# Mutating a nanobody against ApaG

Our target was the bacterial protein ApaG.

Target sequence: MNDRTRDDGGDYVLDIDVATRYLDEQSEPAQDRYVFAYTIRIRNDGRQPARLLGRHWRITDANGKVEEVVGDGVVGEQPWLWPGDDFTYTSGAVLGTSLGTMQGSYAMLADDGTRFRATIPAFTLAVPRTLH

Starting nanobody, numbered sequentially along the chain like the target: QVQLQESGGGLVQAGDSLRLSCTTSGSTLVEFVRGWFRQAPGEEREFGASINWDGSTNYADSVKGRFTISRDNAKNTVYLQMNSLKAEDTAVYYCAATDGFPTSGGGRYQYWGQGTQVTVSS

Predicted complex (target, then binder):
């Protein structure tokens, strides 16, 4: 089993896109409860089939409260992603502030036995400012 | 880590009502999808009801109109209000949670409680 984090000419590459949405009906700002949904699309842009084994999140609110979440799979699954496959899922977050960030990584296992981590770039959870 | 604790089960007569509760602990910044499943003796576990982090609800046809799922965010608790109970509602009721669902469908609940027995006598 190989465990490494390198670009072998595109063998171990994930493309990760994140979209967020504030859920105002589920939020209670007077009680410091701000609910967000985030949708993540994970596409295997590499040449090796790979399985998502686990996730690691770091969630930070505007007061500096940090929670780390480590768990097997996502949404109860450890999907296999062949080259060109994608997997899209939606999850929820609750912040005590109207602004915060999430960042993390997925632990991956390629079919050749190589382990690698796919970084999820930090993204913002924020209440929209378009209301008057 | 994430833990679920059911309560409120018991023995009731057909036509009665019962409210089950499930409290979630072990995480403060993840908003879970939470649901109720049930398993009668010798049968497979079956879906009953769910409430998503956006407030939307789903019900199995067998309980629709009789069961209502709700939540109290301050207590990290979901409820299953069961009205017009029938003998066939006799089962162990399990609370379950997941952090979300795939867009393509499928997915599985990741966390499960111990179960609470509901027995409906005729």
């Amino acid at each position: 089993m190989n465990d490494r984090t390198r670009d072998d000419g595109g063998d171990y590459v994930l493309d990760i896109d994140v979209a967020t949405r504030y859920l105002d009906e589920q939020s209670e700002p007077a009680q410091d409860r701000y609910v967000f949904a985030y949708t993540i699309r994970i596409r295997n842009d590499g040449r090796q089939p790979a399985r998502l084994l686990g996730r690691h999140w770091r969630i930070t609110d505007a007061n500096g409260k940090v929670e780390e979440v480590v768990g097997d799979g996502v949404v109860g699954e450890q999907p296999w992603l062949w080259p060109g496959d994608d997997f899209t899922y939606t999850s929820g977050a609750v912040l005590g502030t109207s602004l915060g960030t999430m960042q993390g990584s997925y632990a991956m296992l390629a079919d050749d036995g190589t382990r690698f981590r796919a970084t999820i770039p930090a993204f913002t959870l924020a209440v929209p400012r378009t209301l008057h | 880590q994430v833990q679920l604790q059911e309560s409120g089960g018991g023995l009731v007569q057909a036509g009665d009502s019962l409210r089950l509760s499930c409290t979630t602990s072990g995480s403060t910044l993840v908003e879970f999808v939470r649901g109720w499943f049930r398993q009668a003796p010798g049968e497979e576990r079956e879906f009953g009801a769910s409430i998503n982090w956006d407030g939307s609800t789903n019900y199995a046809d067998s309980v629709k109109g009789r069961f209502t799922i709700s939540r109290d965010n301050a207590k990290n608790t979901v409820y299953l209000q069961m009205n017009s109970l029938k003998a066939e509602d006799t089962a162990v009721y399990y609370c379950a949670a997941t952090d979300g669902f795939p867009t393509s469908g499928g997915g599985r609940y990741q966390y499960w409680g111990q179960g609470t027995q509901v027995t409906v006598s005729s």

All the structures and binding outcomes here were computed, not measured.

## S27N and F101L

We began with S27N in the nanobody's CDR1 and F101L in its CDR3. Against the parent, our starting design, the predicted effect was negative. S27 had hydrogen-bonded to target E67, and the F101 backbone had paired with that of target T90. Both bonds disappeared, as did one from framework N73 to target R33, so either mutation could have been responsible.

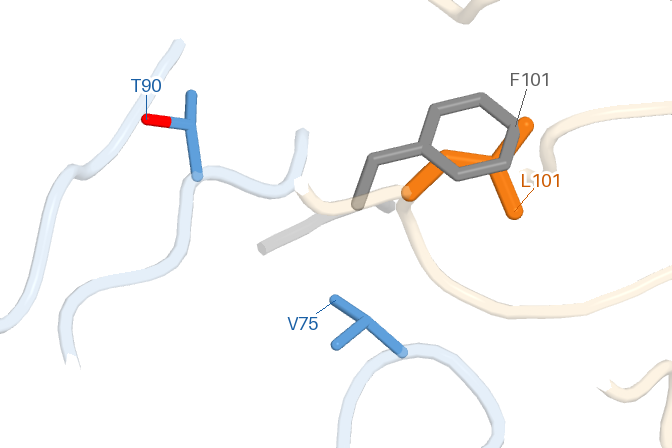
F101L beside target V75 and T90, with the old side chain gray, the new one orange and target residues blue. Only one of the repeated predictions is pictured each time, with dashes for its possible hydrogen bonds; the text goes by what most predictions agree on, which may be fewer bonds.

## D54V and Y111L

Next came D54V in CDR2 with Y111L in CDR3, a pair computed to be strongly unfavorable. In the parent, the D54 backbone hydrogen-bonded to target Q26, while Y111 only grazed target R55. The mutant could not be placed reliably, so we had no new contacts to explain the loss.

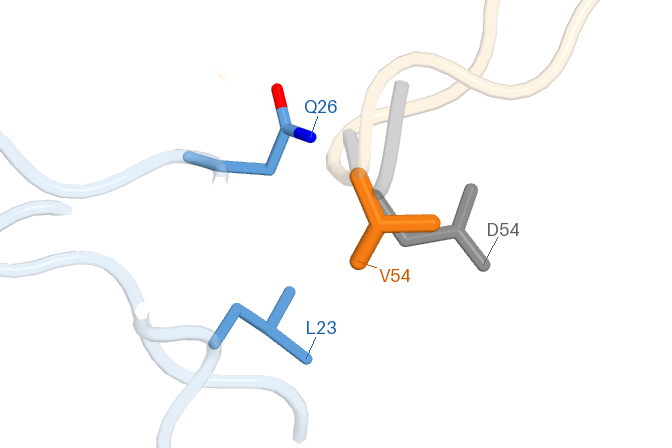
D54V near target L23 and Q26, with the mutant laid onto the parent's pose.

## T98I and T103Y

Two CDR3 mutations, T98I and T103Y, were predicted to weaken binding greatly. T98 had brushed target V75 and G76, and T103 had lain against target T88, backbone bonded to backbone. Larger side chains may have crowded the loop, but without a trustworthy pose that remained a guess.

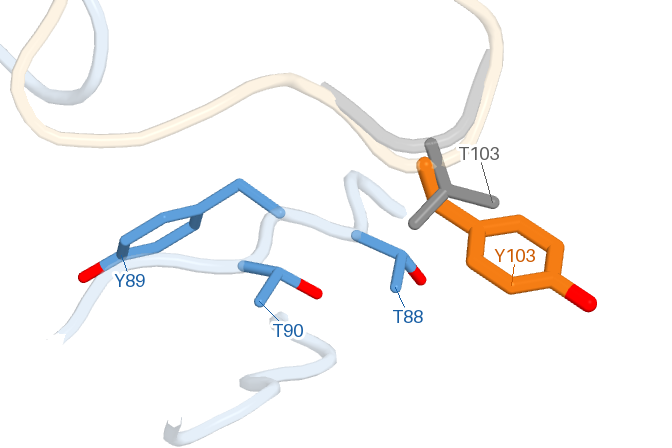
T103Y beside target T88, Y89 and T90.

## D54T and F101H

For D54T in CDR2 with F101H in CDR3, the predicted effect was strongly negative. Both original residues had bonded through their backbones, to target Q26 and T90 respectively. Threonine and histidine could in principle have done the same, yet no dependable pose emerged, and the cause stayed open.

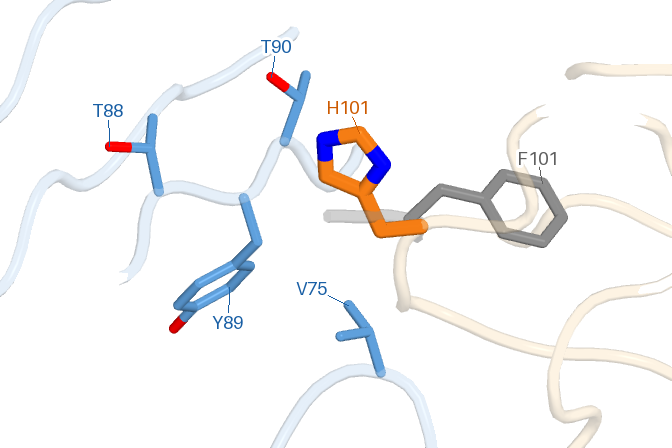
F101H laid onto the parent's pose, near target V75, T88, Y89 and T90.

## W53L and F101Y

W53L in CDR2 together with F101Y in CDR3 was predicted to strengthen binding. The tryptophan had spread over target L23, A37 and T90 through G92, whereas the smaller leucine covered only that last stretch. Y101 kept the backbone bond to target T90 and added packing against it. Elsewhere, binder E31 gained contact with target V35, and binder L29 lost target L95.

A close fit along this strand may have mattered more than broad coverage, though we could not credit either mutation alone. This mutant became the parent.

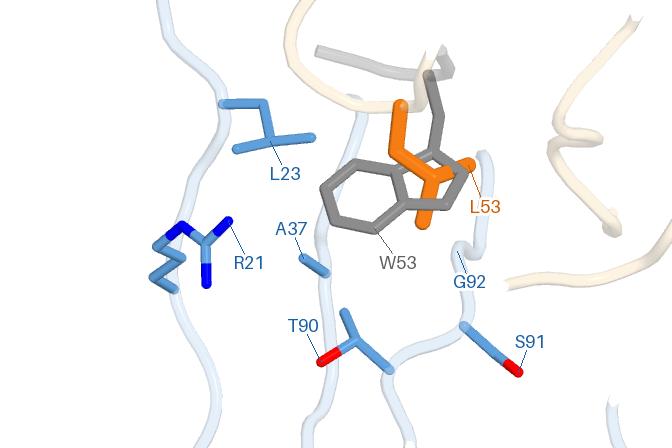
W53L among target R21, L23, A37, T90, S91 and G92.

## E31L and T103P

On the new parent, E31L in CDR1 with T103P in CDR3 was computed to be unfavorable. E31 had formed a salt bridge with target R33, paired backbones with target G92 and packed against nearby residues. The uncharged leucine held no lasting contact. Proline, which lacks a backbone NH, touched target F87 and T88 but lost the hydrogen bonds to T88. The nanobody shifted, with its V30 taking over some of E31's packing.

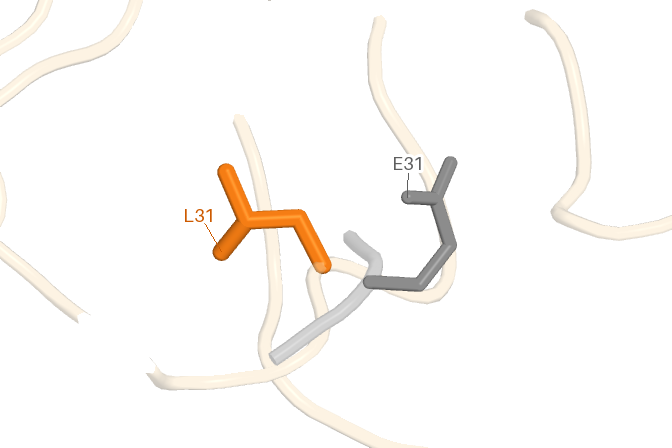
E31L with the parent laid onto the new pose and no target residue close enough to draw.

## T103P and G107V

Pairing T103P with G107V, both in CDR3, had a negative predicted effect. Proline again packed without hydrogen-bonding to target T88, and V107 lost the glycine's backbone bond to target E77, perhaps because valine allows fewer backbone shapes. The pose moved, and over in CDR1, L29 let go of target I59 and V94.

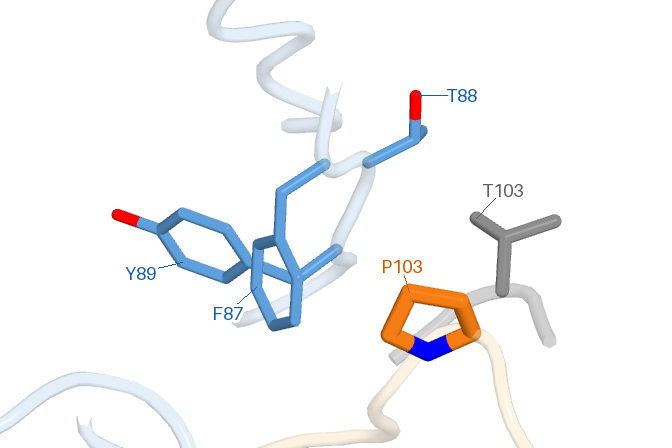
T103P beside target F87, T88 and Y89.

## T28P and T103P

Prolines in CDR1 and CDR3, T28P and T103P, were predicted to weaken binding. T28 had hydrogen-bonded to target K65 and E67. In a shifted pose, P28 instead rested against target I59, E67 and V69 and paired backbones with V94, while P103 had no stable partner. The new contacts apparently did not repay the lost polar ones.

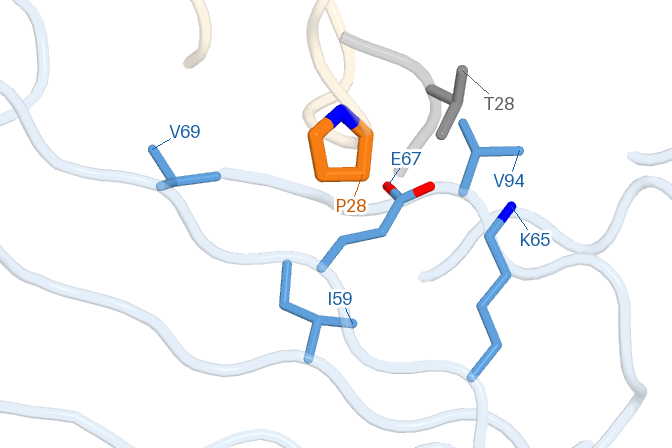
T28P among target I59, K65, E67, V69 and V94.

## G26E and P102M

The mutant with G26E in CDR1 and P102M in CDR3 was computed to be highly unfavorable. G26 had just reached target E67, and the glutamate found no steady contact, possibly because like charges repel. P102 had sat against the hydrophobic target residues V75 and F87, of which methionine kept only F87. These modest changes did not fully explain so large a drop.

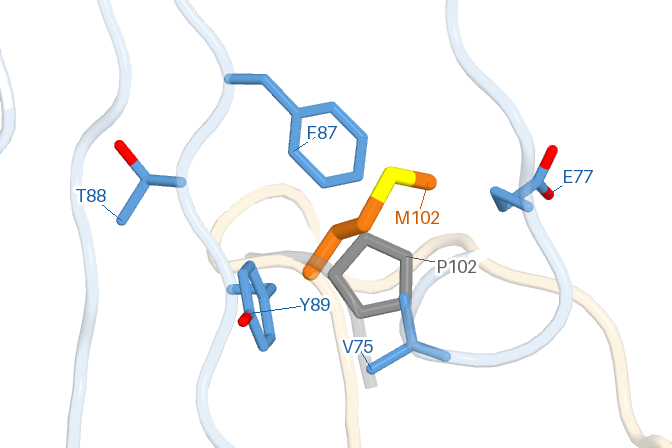
P102M near target V75, E77, F87, T88 and Y89.

## S27T and E31D

With S27T and E31D, both in CDR1, the predicted effect was negative. Threonine retained a hydroxyl but lost the hydrogen bond to target E67. Aspartate retained the charge and the backbone bond to target G92, but lost the salt bridge to target R33 and the packing on V35 and A93. One carbon shorter than glutamate, it probably lacked the reach. So even conservative mutations could break specific bonds.

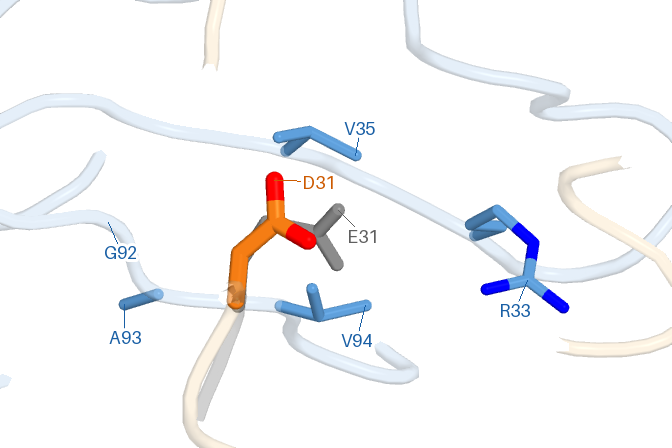
E31D with target R33, V35, G92, A93 and V94.

## D54H and D99N

Replacing two aspartates, D54H in CDR2 and D99N in CDR3, was predicted to weaken binding sharply. H54 lost the backbone bond to target Q26. D99 had made a salt bridge with target R55 and hydrogen bonds with target V75 and S91, and neutral asparagine kept only the S91 bond. The pose also shifted. Losing the charge pair was a plausible cause, but the earlier mutants at position 54 had fared badly with D99 intact.

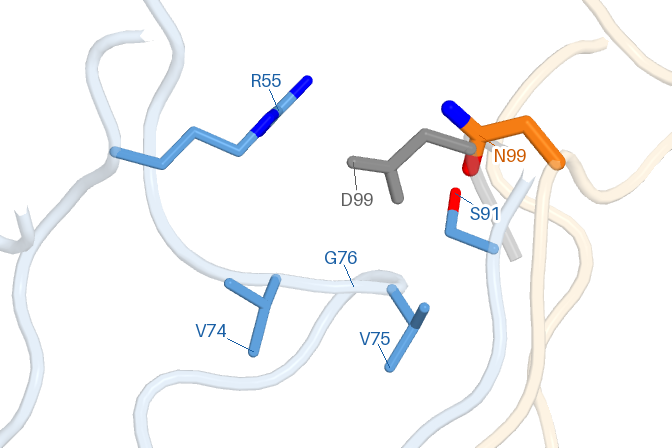
D99N among target R55, V74, V75, G76 and S91.

## L53I and P102Y

L53I in CDR2 and P102Y in CDR3 were computed to be very unfavorable together. Isoleucine, branched nearer the backbone, only skimmed the surface where leucine had packed along target T90 through G92. Tyrosine lost proline's hold on target V75 and F87, and neighboring binder T103 lost its backbone pairing with target T88. Poor shape at either site could have explained the result.

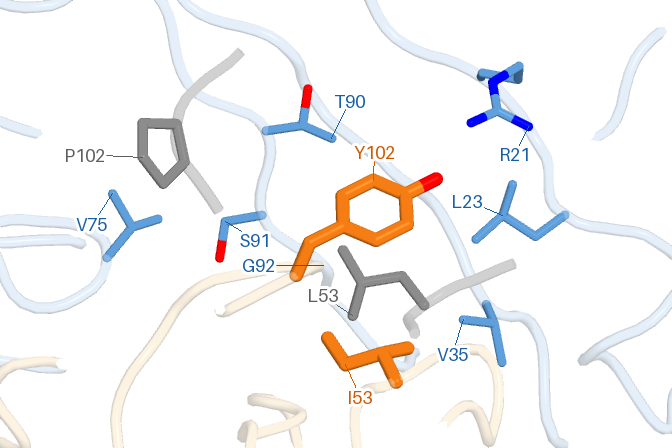
L53I and P102Y with target residues including V35, V75, T90, S91 and G92.

## T98V and R108K

For the CDR3 mutations T98V and R108K, the predicted effect was positive. Valine swapped threonine's hydroxyl for a methyl group and turned a glancing touch into packing on target V75, a natural partner for a nonpolar side chain. Lysine stayed against target G76, though without arginine's backbone bond to V75, and binder Q110 gained a hydrogen bond to the backbone of target D72.

The hydrophobic match may have helped, but neither mutation was tested alone. Both were carried forward into the new parent.

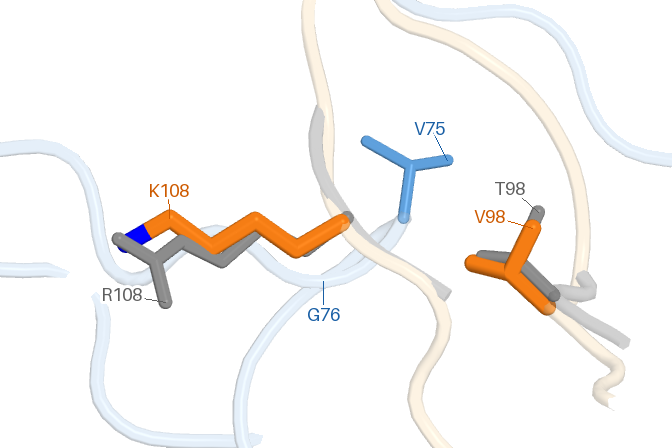
R108K and T98V beside target V75 and G76.

## P102T and T103P

The adjacent CDR3 mutations P102T and T103P were predicted to leave binding about unchanged. T102 kept target F87 but lost V75, P103 lay against target T88 without hydrogen bonds, and binder G107 lost its bond to target E77. The contacts did not explain why this cost so little, but they showed that the T88 bonds were dispensable in this combination. The parent stayed as it was.

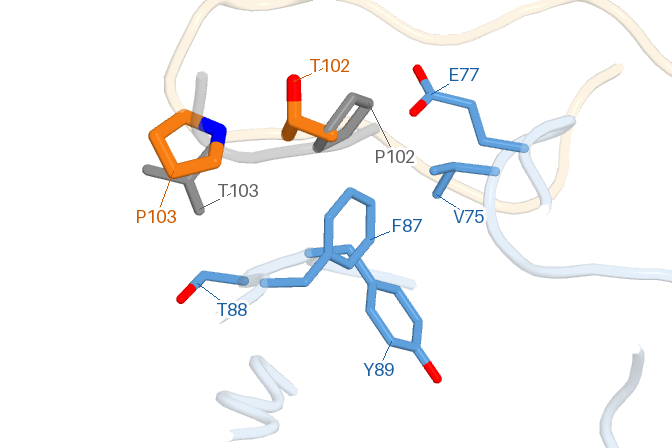
P102T and T103P near target V75, E77, F87, T88 and Y89.

## E31L and T103P, revisited

E31L in CDR1 and T103P in CDR3 returned on the parent carrying V98 and K108, and were computed to be unfavorable. Leucine again gave up the links to target R33 and G92, and proline kept only packing on target T88. The pose slid, drawing binder L29 off target I59 and E67. Since T103P had just been tolerated with another partner, E31L was the likelier cause.

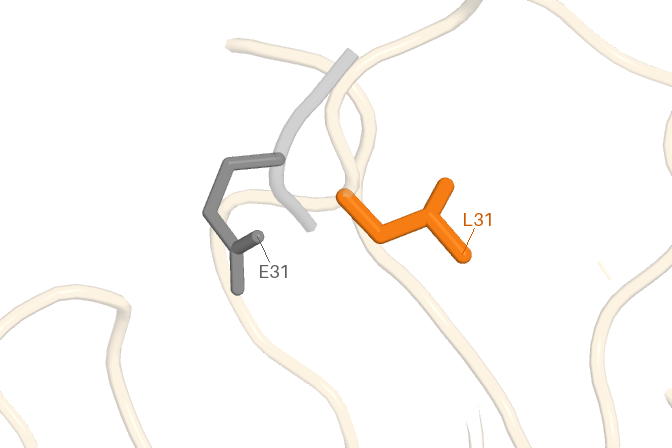
E31L with the parent superimposed on the mutant's pose, where no target residue was near enough to show.

## E31Y and G107W

Two aromatic mutations, E31Y in CDR1 and G107W in CDR3, were predicted to weaken binding. Neither ring settled on the target. The salt bridge to target R33 and the backbone bonds to target G92 and E77 vanished, and binder T28 and L29 rearranged their contacts. Bulk seemed a poor substitute for these polar interactions.

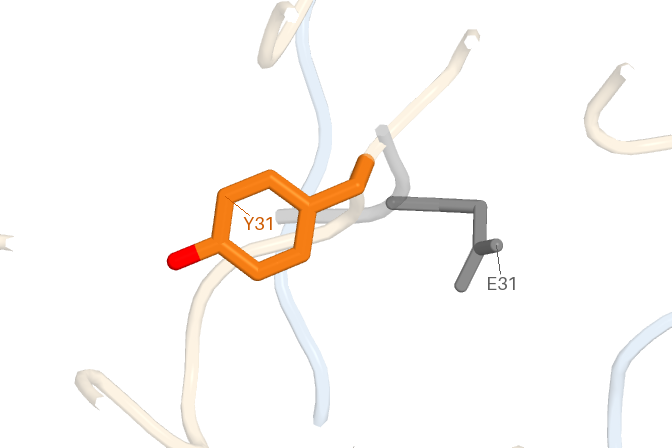
E31Y with the parent laid onto the new pose and no target residue within drawing range.

## L53N and D54V

L53N and D54V, neighbors in CDR2, had a strongly negative predicted effect. In the parent, L53 covered target T90 through G92 and the D54 backbone bonded to target Q26. The mutant gave no reliable pose. Reversing the nonpolar and polar order may have disturbed the loop, though we had no contacts to confirm it.

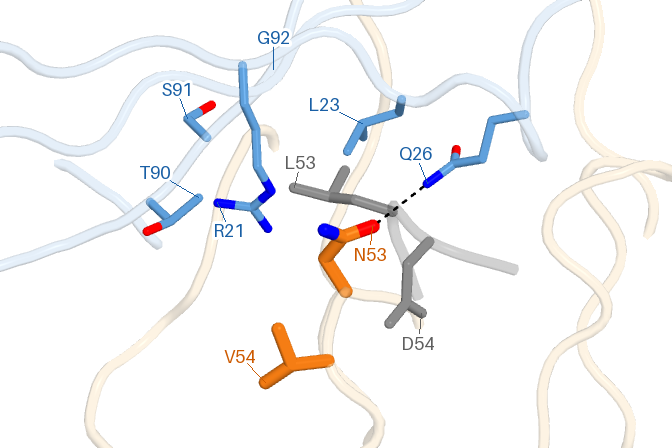
L53N and D54V with target R21, L23, Q26, T90, S91 and G92.

## W53L, T98V, F101Y and R108K together

The best design overall carried these four mutations. It was predicted to bind far more strongly than the starting nanobody, and its interface was modelled with confidence.

Final sequence: QVQLQESGGGLVQAGDSLRLSCTTSGSTLVEFVRGWFRQAPGEEREFGASINLDGSTNYADSVKGRFTISRDNAKNTVYLQMNSLKAEDTAVYYCAAVDGYPTSGGGKYQYWGQGTQVTVSS

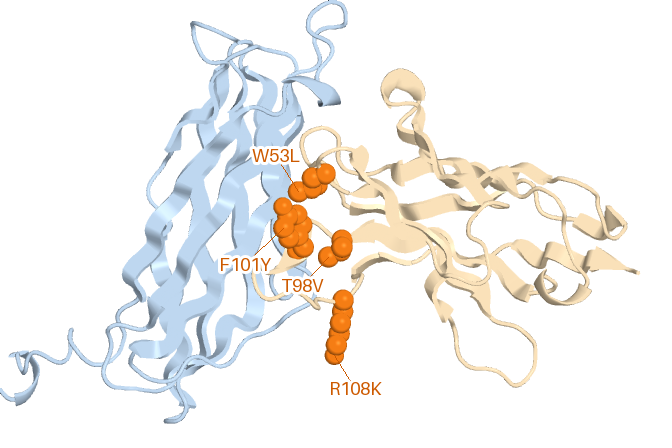
The whole final complex, with the target pale blue, the binder pale orange and side chains that differ from the start as orange spheres.

So what did ApaG want from a binder? The predictions favored keeping two acidic anchors: binder E31, long enough to reach target R33, and binder D99, facing target R55. In CDR1 they favored the small hydroxyl side chains S27 and T28 by target E67, with L29 against target I59.

Around these anchors, they favored close packing: binder L53 along target T90 through G92, Y101 on target T90, V98 on target V75 and K108 by target G76. They also favored a compact residue at binder position 102 by target F87, and glycine at 107 by target E77.

They disfavored mutants that replaced E31, put methionine or tyrosine at 102, or enlarged G107. Every mutant that replaced binder D54 fared much worse, although its bond came from the backbone, and T103P was tolerated only alongside P102T. Because the mutations always came in pairs, each of these single-position preferences remained an inference.